# A nanobody interface with a UPF0225 protein

Target, UPF0225 protein SAMN02800691_2020 from Pseudomonadota: MAGITAHPCACGSGATYTACCGRWHAGTPAPSAEALMRSRYSAYVLGLEDYLLATWHPSTRPASLGLATQSPKPTWLGLSVKSHENPTVDTAIVEFVARLRMGGGSAERMHEVSRFVREDGRWYYVDGDVS

Starting nanobody: EVQLVESGGGLVQAGGSLRLSCAASGSIKGAYLAGWYRQAPGKQRVVVASIKKDGRIDYSNSVKGRFTISRDNAKNTVYLQMNSLKPEDTAVYYCWLLYGMLLFYWGQGTQVTVSS

Predicted complex (target, then binder):
């Protein structure tokens, strides 16, 4: 999408979409769990359901997300990555806050500590603790 | 995957009450946000009420004092008690759940019609 490629990436990294999450959306494996998490946030903003499902670990992957038919669509207000650690080379924990608004209501703040695993050179989202 | 089924809608006279139920096919204990939205004829879907995992509740101004949202994690059900109903409350009401990593589920909706 030409309009979104010149804009700052929705993930809040400070880079343009093309130089950030767009690389991972185009097919290059995300280089870290944090990069994957940022790319999944941007995928929700852009409605990239196949990307979200493909990067979800099979053990926890939902059958579908229904993003194309979602109503009301959320207004994504931002992402803040709070911490990122790797207990092992193939596992990671990413703490983030996402903000969104559904319809005309107040902004909602979702805090999550997410778990990621790397299998066959690719990072996958597994699950997380939301508060 | 969680499926949501709304029930409890119907025709009611102004001033009456209805209780909507949203039965989930899976656990709602982990859902960060449970909510109700409505869509009146010719209008956009708008928030009615939401309840967070920690029990915090938010209502739209148009329903404050008349509607009560609750969640029963043991029964995997979200409720909307609607009192003092008005014709402007006529809408399709939708249940909605948000889980971690922005996972959304929503139902097919239940019709509420309030006649004068």

All structures and binding outcomes here were predicted by computation, and none came from an assay. Numbering runs sequentially along each chain, not by an antibody scheme, and every substitution was in the binder.

Initially, CDR3 lay against target Y44, W76, F96 and M110. CDR1 and CDR2 met the target strand around E108 and the C-terminal V130 and S131, while the framework touched target loops around P72 and M102.

## The CDRs along the target strands

Trial 1 combined R56K in CDR2 with G100A in CDR3. R56 had no stable contact, and G100 grazed target E112, Y125 and V130. Relative to the starting design, the pair was predicted to bind better, and it became the parent. K56 stayed free while A100 rested on target G128, so the added methyl may have filled a small gap, though it was not tested alone.

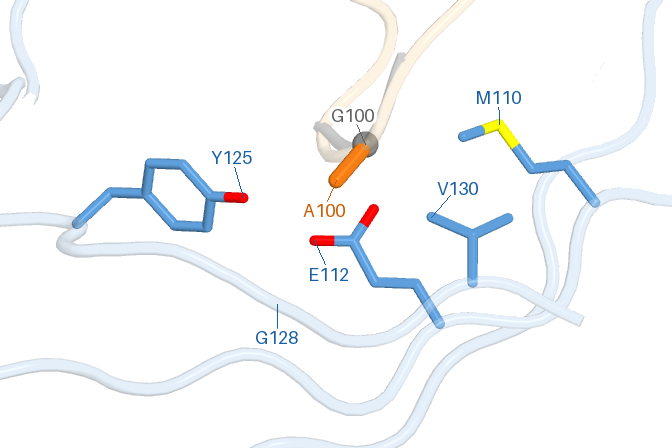
G100A, old residue gray and new orange, with target E112, Y125, G128 and V130 in blue. Dashes in these pictures mark polar contacts in a single prediction; a bond that most other predictions lack is treated as absent in the text.

Trial 2 made K52I and K53I in CDR2. K52 had formed a salt bridge with target E108, and K53 a hydrogen bond to the backbone of target V130. The pair made for a better predicted binder and was carried forward. I52 only brushed target E108, and I53 packed against target S131. The lysines' polar bonds may not have repaid the cost of shedding water.

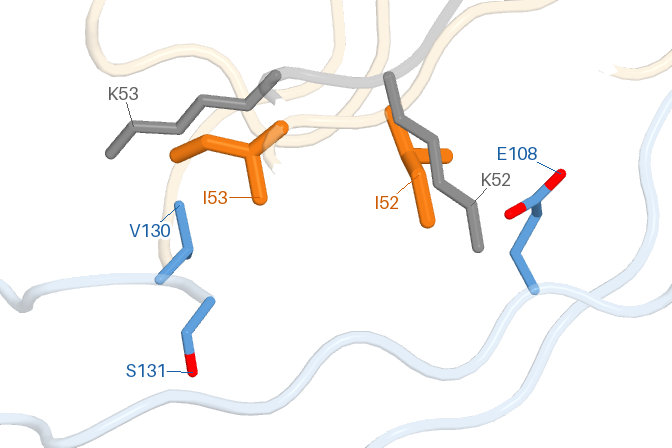
K52I and K53I with target E108, V130 and S131.

Trial 3 paired Y32F in CDR1 with Y99K in CDR3. Y32 had hydrogen-bonded to the target R109 backbone and lain against target R109, M110, V130 and S131, while Y99 skimmed M110. Binding was expected to fall sharply from the parent's level. F32 kept the packing but lost the hydrogen bond, and K99 stayed peripheral. Either the missing hydroxyl or the new charge could have been responsible.

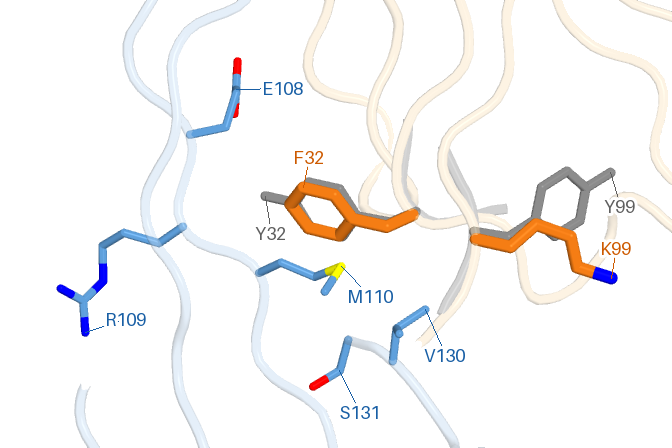
Y32F and Y99K with target R109, M110 and V130.

Trial 4 made G30M in CDR1, where glycine had grazed target V130. Relative to the parent, it was predicted to bind far worse. M30 found no lasting partner, and binder V47 lost its backbone hydrogen bond with target G103. The loop may need a conformation that glycine adopts most easily.

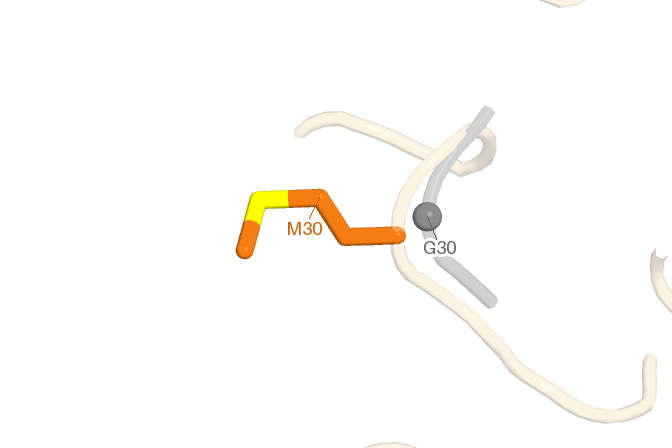
G30M, with no target residue near enough to draw.

Trial 5 combined G30V and L33R in CDR1 with S50N and D58G in CDR2. G30 had skimmed target V130, while L33 packed against target E108, S50 brushed it and D58 held a like charge nearby. The set made for a worse predicted binder. Only R33 still reached the target, faintly, and the binder shifted, losing the Y32 bond to target R109. That disruption apparently outweighed any relief of charge repulsion.

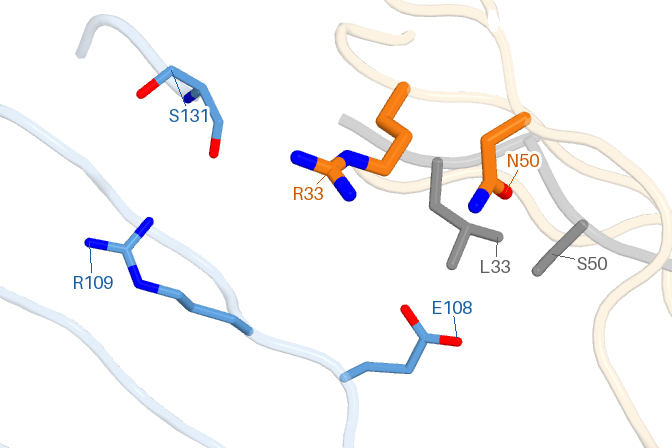
L33R and S50N with target E108, R109 and S131.

Trial 6 made Y32W and A100L. Y32 had bonded to target R109, and A100 had rested on target G128. Binding was expected to drop steeply, and the complex could not be modelled reliably. Either larger side chain may have crowded the interface.

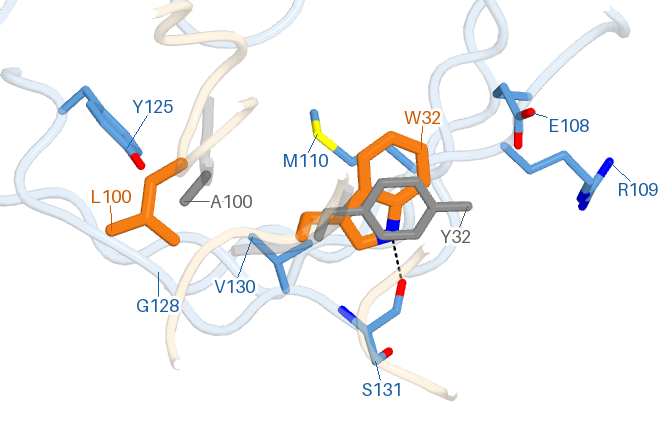
Y32W and A100L with target R109, M110 and G128.

## CDR3 and the target loops

Trial 7 made L98I and L103M in CDR3, whose leucines had touched target M110 and P62 respectively. Predicted binding was far worse than the parent's. No dependable binding orientation emerged, so contacts could not explain the cost of these conservative changes.

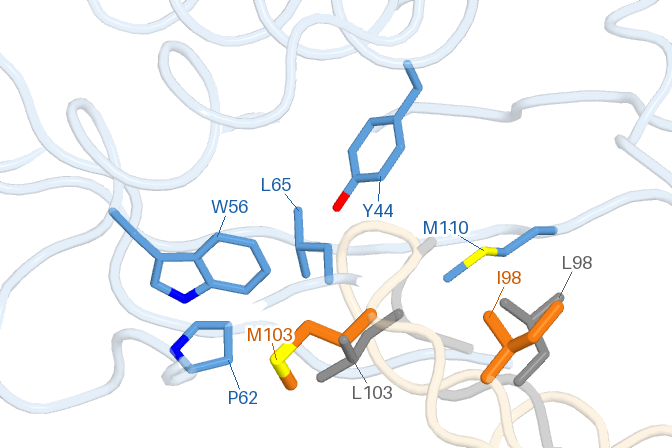
L98I and L103M with target W56, P62 and M110.

Trial 8 paired D58H with A100M. D58 had sat near target E108, and A100 against target G128. The model gave a much worse binder. H58 had no stable partner, M100 reached target D127, and the binder moved, separating its R45 from target S71. As with leucine, position 100 seemed short of room.

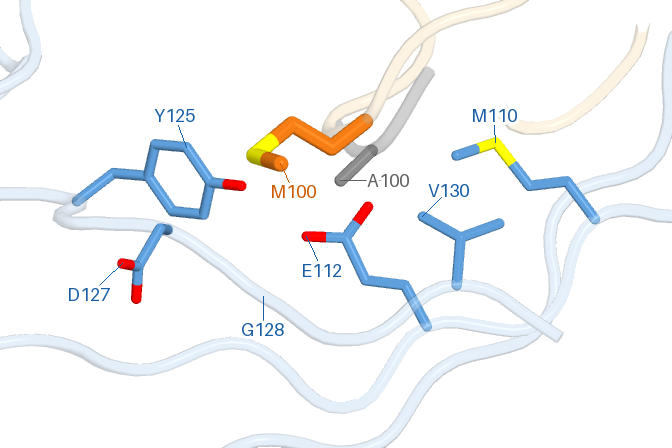
A100M with target Y125, D127 and G128.

Trial 9 made F104Y in CDR3, where phenylalanine had lain against target P74, L100 and M102. Binding was expected to increase greatly, and this variant became the parent. Y104 contacted target L67, Q70, P74 and W76, and its backbone hydrogen-bonded to Q70. Binder W96 gained contact with target P74, and binder L98 with target L100. The more polar ring probably settled differently, letting its neighbours repack.

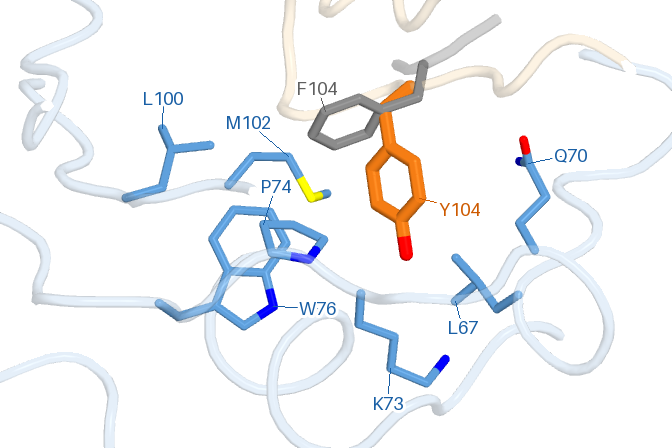
F104Y with target L67, Q70, P74 and W76.

## CDR1, its neighbours and the strand around target E108

Trial 10 combined Y32F with Y104F. In this parent, Y32 had hydrogen-bonded to target E108 and R109, and Y104 had lain by target Q70 and P74. The pair was predicted to bind far worse. F32 lost both bonds, and F104 left target L67 for M102. Reversing the previous gain could have explained the drop, leaving the share of Y32F uncertain.

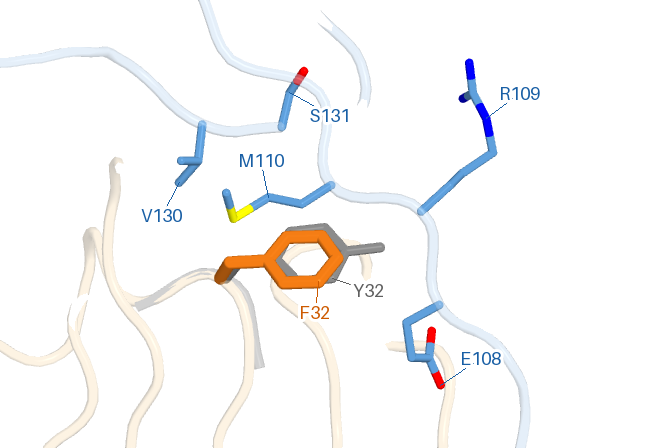
Y32F with target E108, R109 and M110.

Trial 11 made L33K, replacing the leucine against target E108. It made for a far worse predicted binder. K33 formed a salt bridge with that glutamate, but the binder shifted and its Y32 lost its bond to target R109 and its packing against M110. The charge pair seemingly came at the expense of a better overall fit.

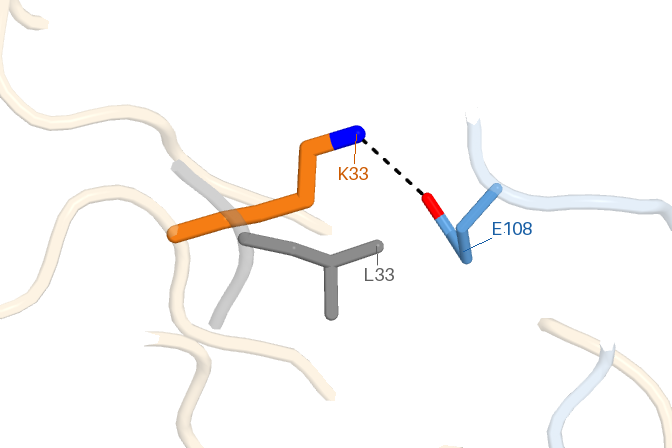
L33K with target E108.

Trial 12 combined G30S, Y32F, L103R and Y104F. On the target, G30 had grazed V130, Y32 had bonded to E108 and R109, L103 had touched W56, and Y104 had lain by Q70. Binding was expected to decrease greatly. R103 added contact with target P62 and L65, but F32 lacked the tyrosine's bonds, and binder W106 lost those to target Q70 and P72. The substitutions shared with trial 10 may have sufficed for the loss.

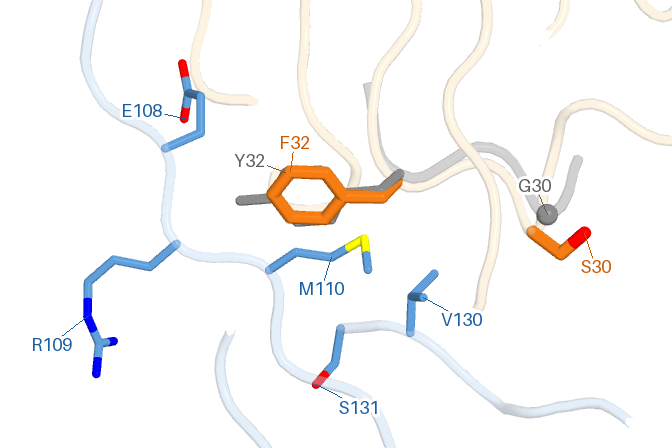
G30S and Y32F with target R109, V130 and S131.

Trial 13 made L33M, S50R, I52L and L98P. The first three positions had bordered target E108, and L98 had contacted target L100 and M110. Relative to the parent, computed binding was far worse. R50 gained a salt bridge to target E108, while P98 lost target L100. Proline may have distorted CDR3, but no single cause was isolated.

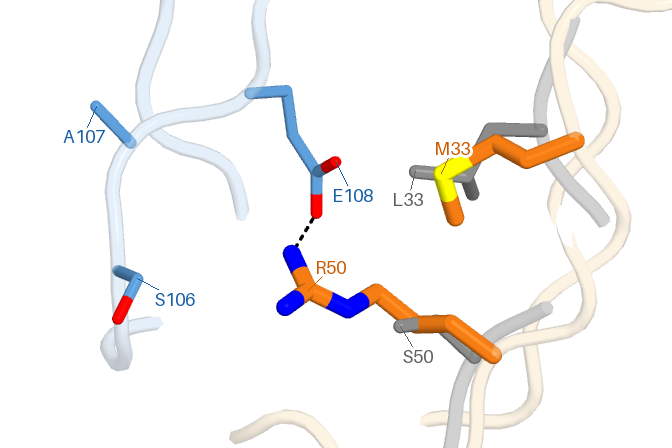
L33M and S50R with target S106, A107 and E108.

## CDR3 and the target's aromatic patch

Trial 14 combined K29A in CDR1 with M101G, L102F and Y105S in CDR3. K29 had been free, and Y105 had brushed target Q70. M101 had packed against target M37, F96 and Y125, and L102 against target Y41, Y44 and W76. The set made for a better predicted binder and became the parent. F102 added target F96, A98 and M110, while G101 kept backbone hydrogen bonds to target Y44 and E112 and added one to Y125. Glycine plausibly freed room for the larger ring, though neither change was tested separately.

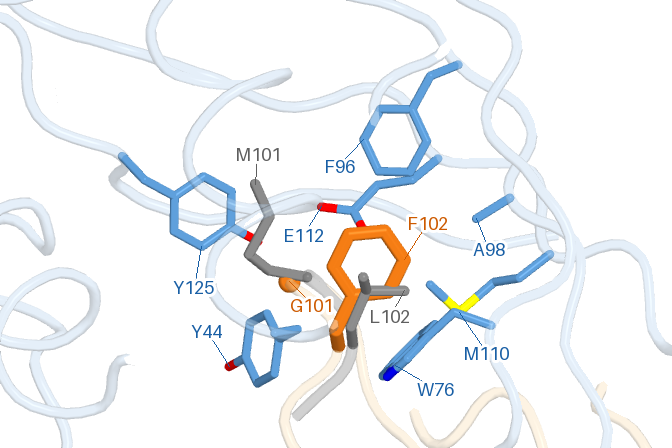
M101G and L102F with target Y44, W76, F96 and Y125.

Trial 15 made G30D, S50T, W96N and G101W. G30 and S50 had skimmed target V130 and E108, W96 had covered target P74 and M102, and G101 had bonded to target Y44, E112 and Y125. Binding was expected to fall far below the parent's, with no trustworthy placement of the binder. Crowding at 101 and lost packing at 96 were both possible causes.

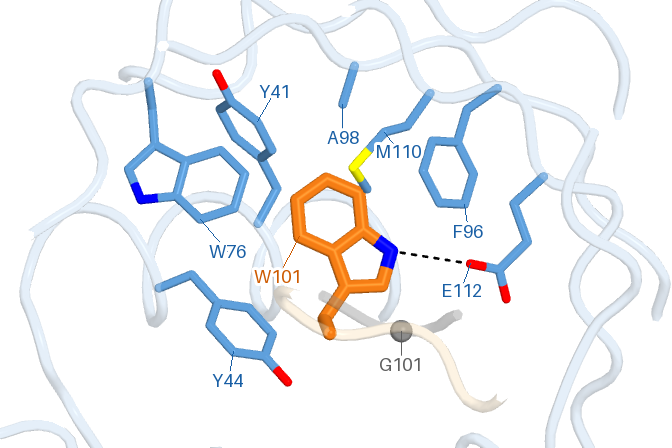
G101W with target Y41, Y44, F96 and E112.

Trial 16 paired L98Y with A100P. L98 had touched target L100 and M110, and A100 target G128. The variant was predicted to bind far worse than the parent, and its position on the target was unresolved. The bulkier ring or proline's rigid backbone may have disturbed CDR3.

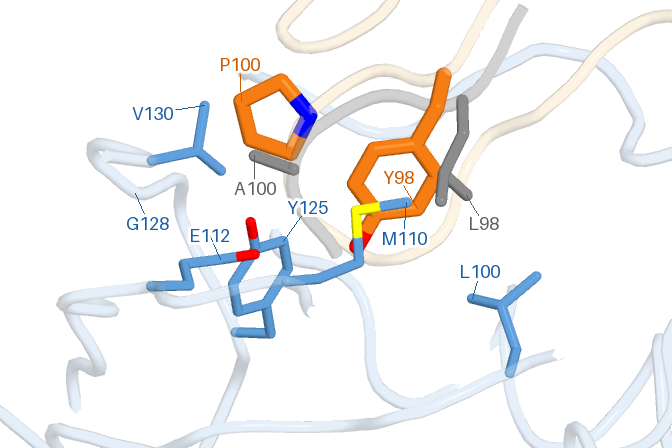
L98Y and A100P with target L100, M110 and G128.

Trial 17 made Y104M and S105N. Y104 had contacted target L67, Q70 and P74, and S105 had grazed Q70. The pair made for an essentially unchanged predicted binder, and the parent was kept. M104 lay against target P74 and W76, while N105 had no stable contact. Flexible nonpolar packing may have offset the lost backbone bonds to target Q70.

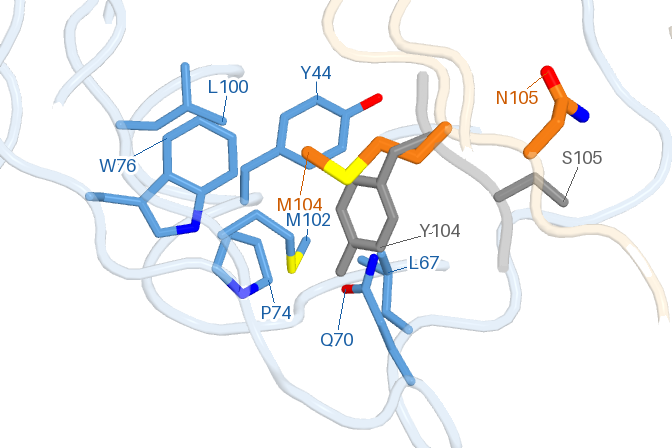
Y104M and S105N with target Q70, P74 and W76.

## The whole interface

The best design came from trial 14 and was predicted to bind far better than the start. It carried K29A, K52I, K53I, R56K, G100A, M101G, L102F, F104Y and Y105S.

Final nanobody: EVQLVESGGGLVQAGGSLRLSCAASGSIAGAYLAGWYRQAPGKQRVVVASIIIDGKIDYSNSVKGRFTISRDNAKNTVYLQMNSLKPEDTAVYYCWLLYAGFLYSWGQGTQVTVSS

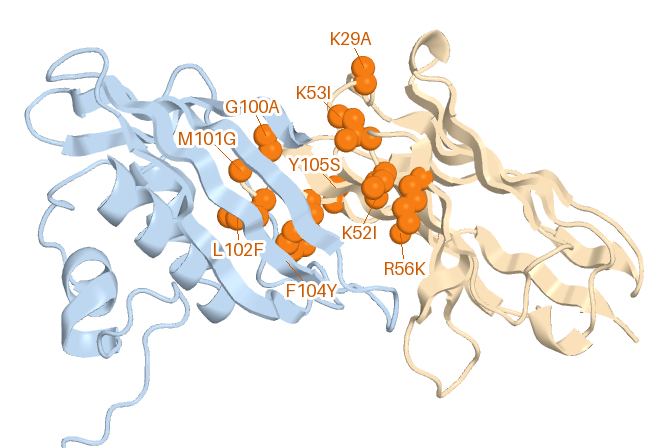
The final complex, target pale blue and binder pale orange, with side chains that differ from the start as orange spheres.

The predictions favored an interface carried by CDR3: small residues at binder 100 and 101, followed by phenylalanine at 102 among target Y41, Y44, W76 and F96. Tyrosine over phenylalanine at 104 was the only gain traced to a single substitution, although methionine, alongside S105N, did about as well. Binder W96 and L98 supplied nonpolar packing, and framework Y37, R45, V47 and W106 held the target loops.

In CDR1, the predictions favored glycine at 30, leucine at 33 and, less certainly, a tyrosine at 32 bonded to the target R109 backbone. In CDR2, they preferred isoleucines to lysines at 52 and 53, taken together. They disfavored variants that placed a positive residue at 33 or 50 near target E108, added bulk at 100, or replaced L98. A new salt bridge alone was a poor guide to predicted binding.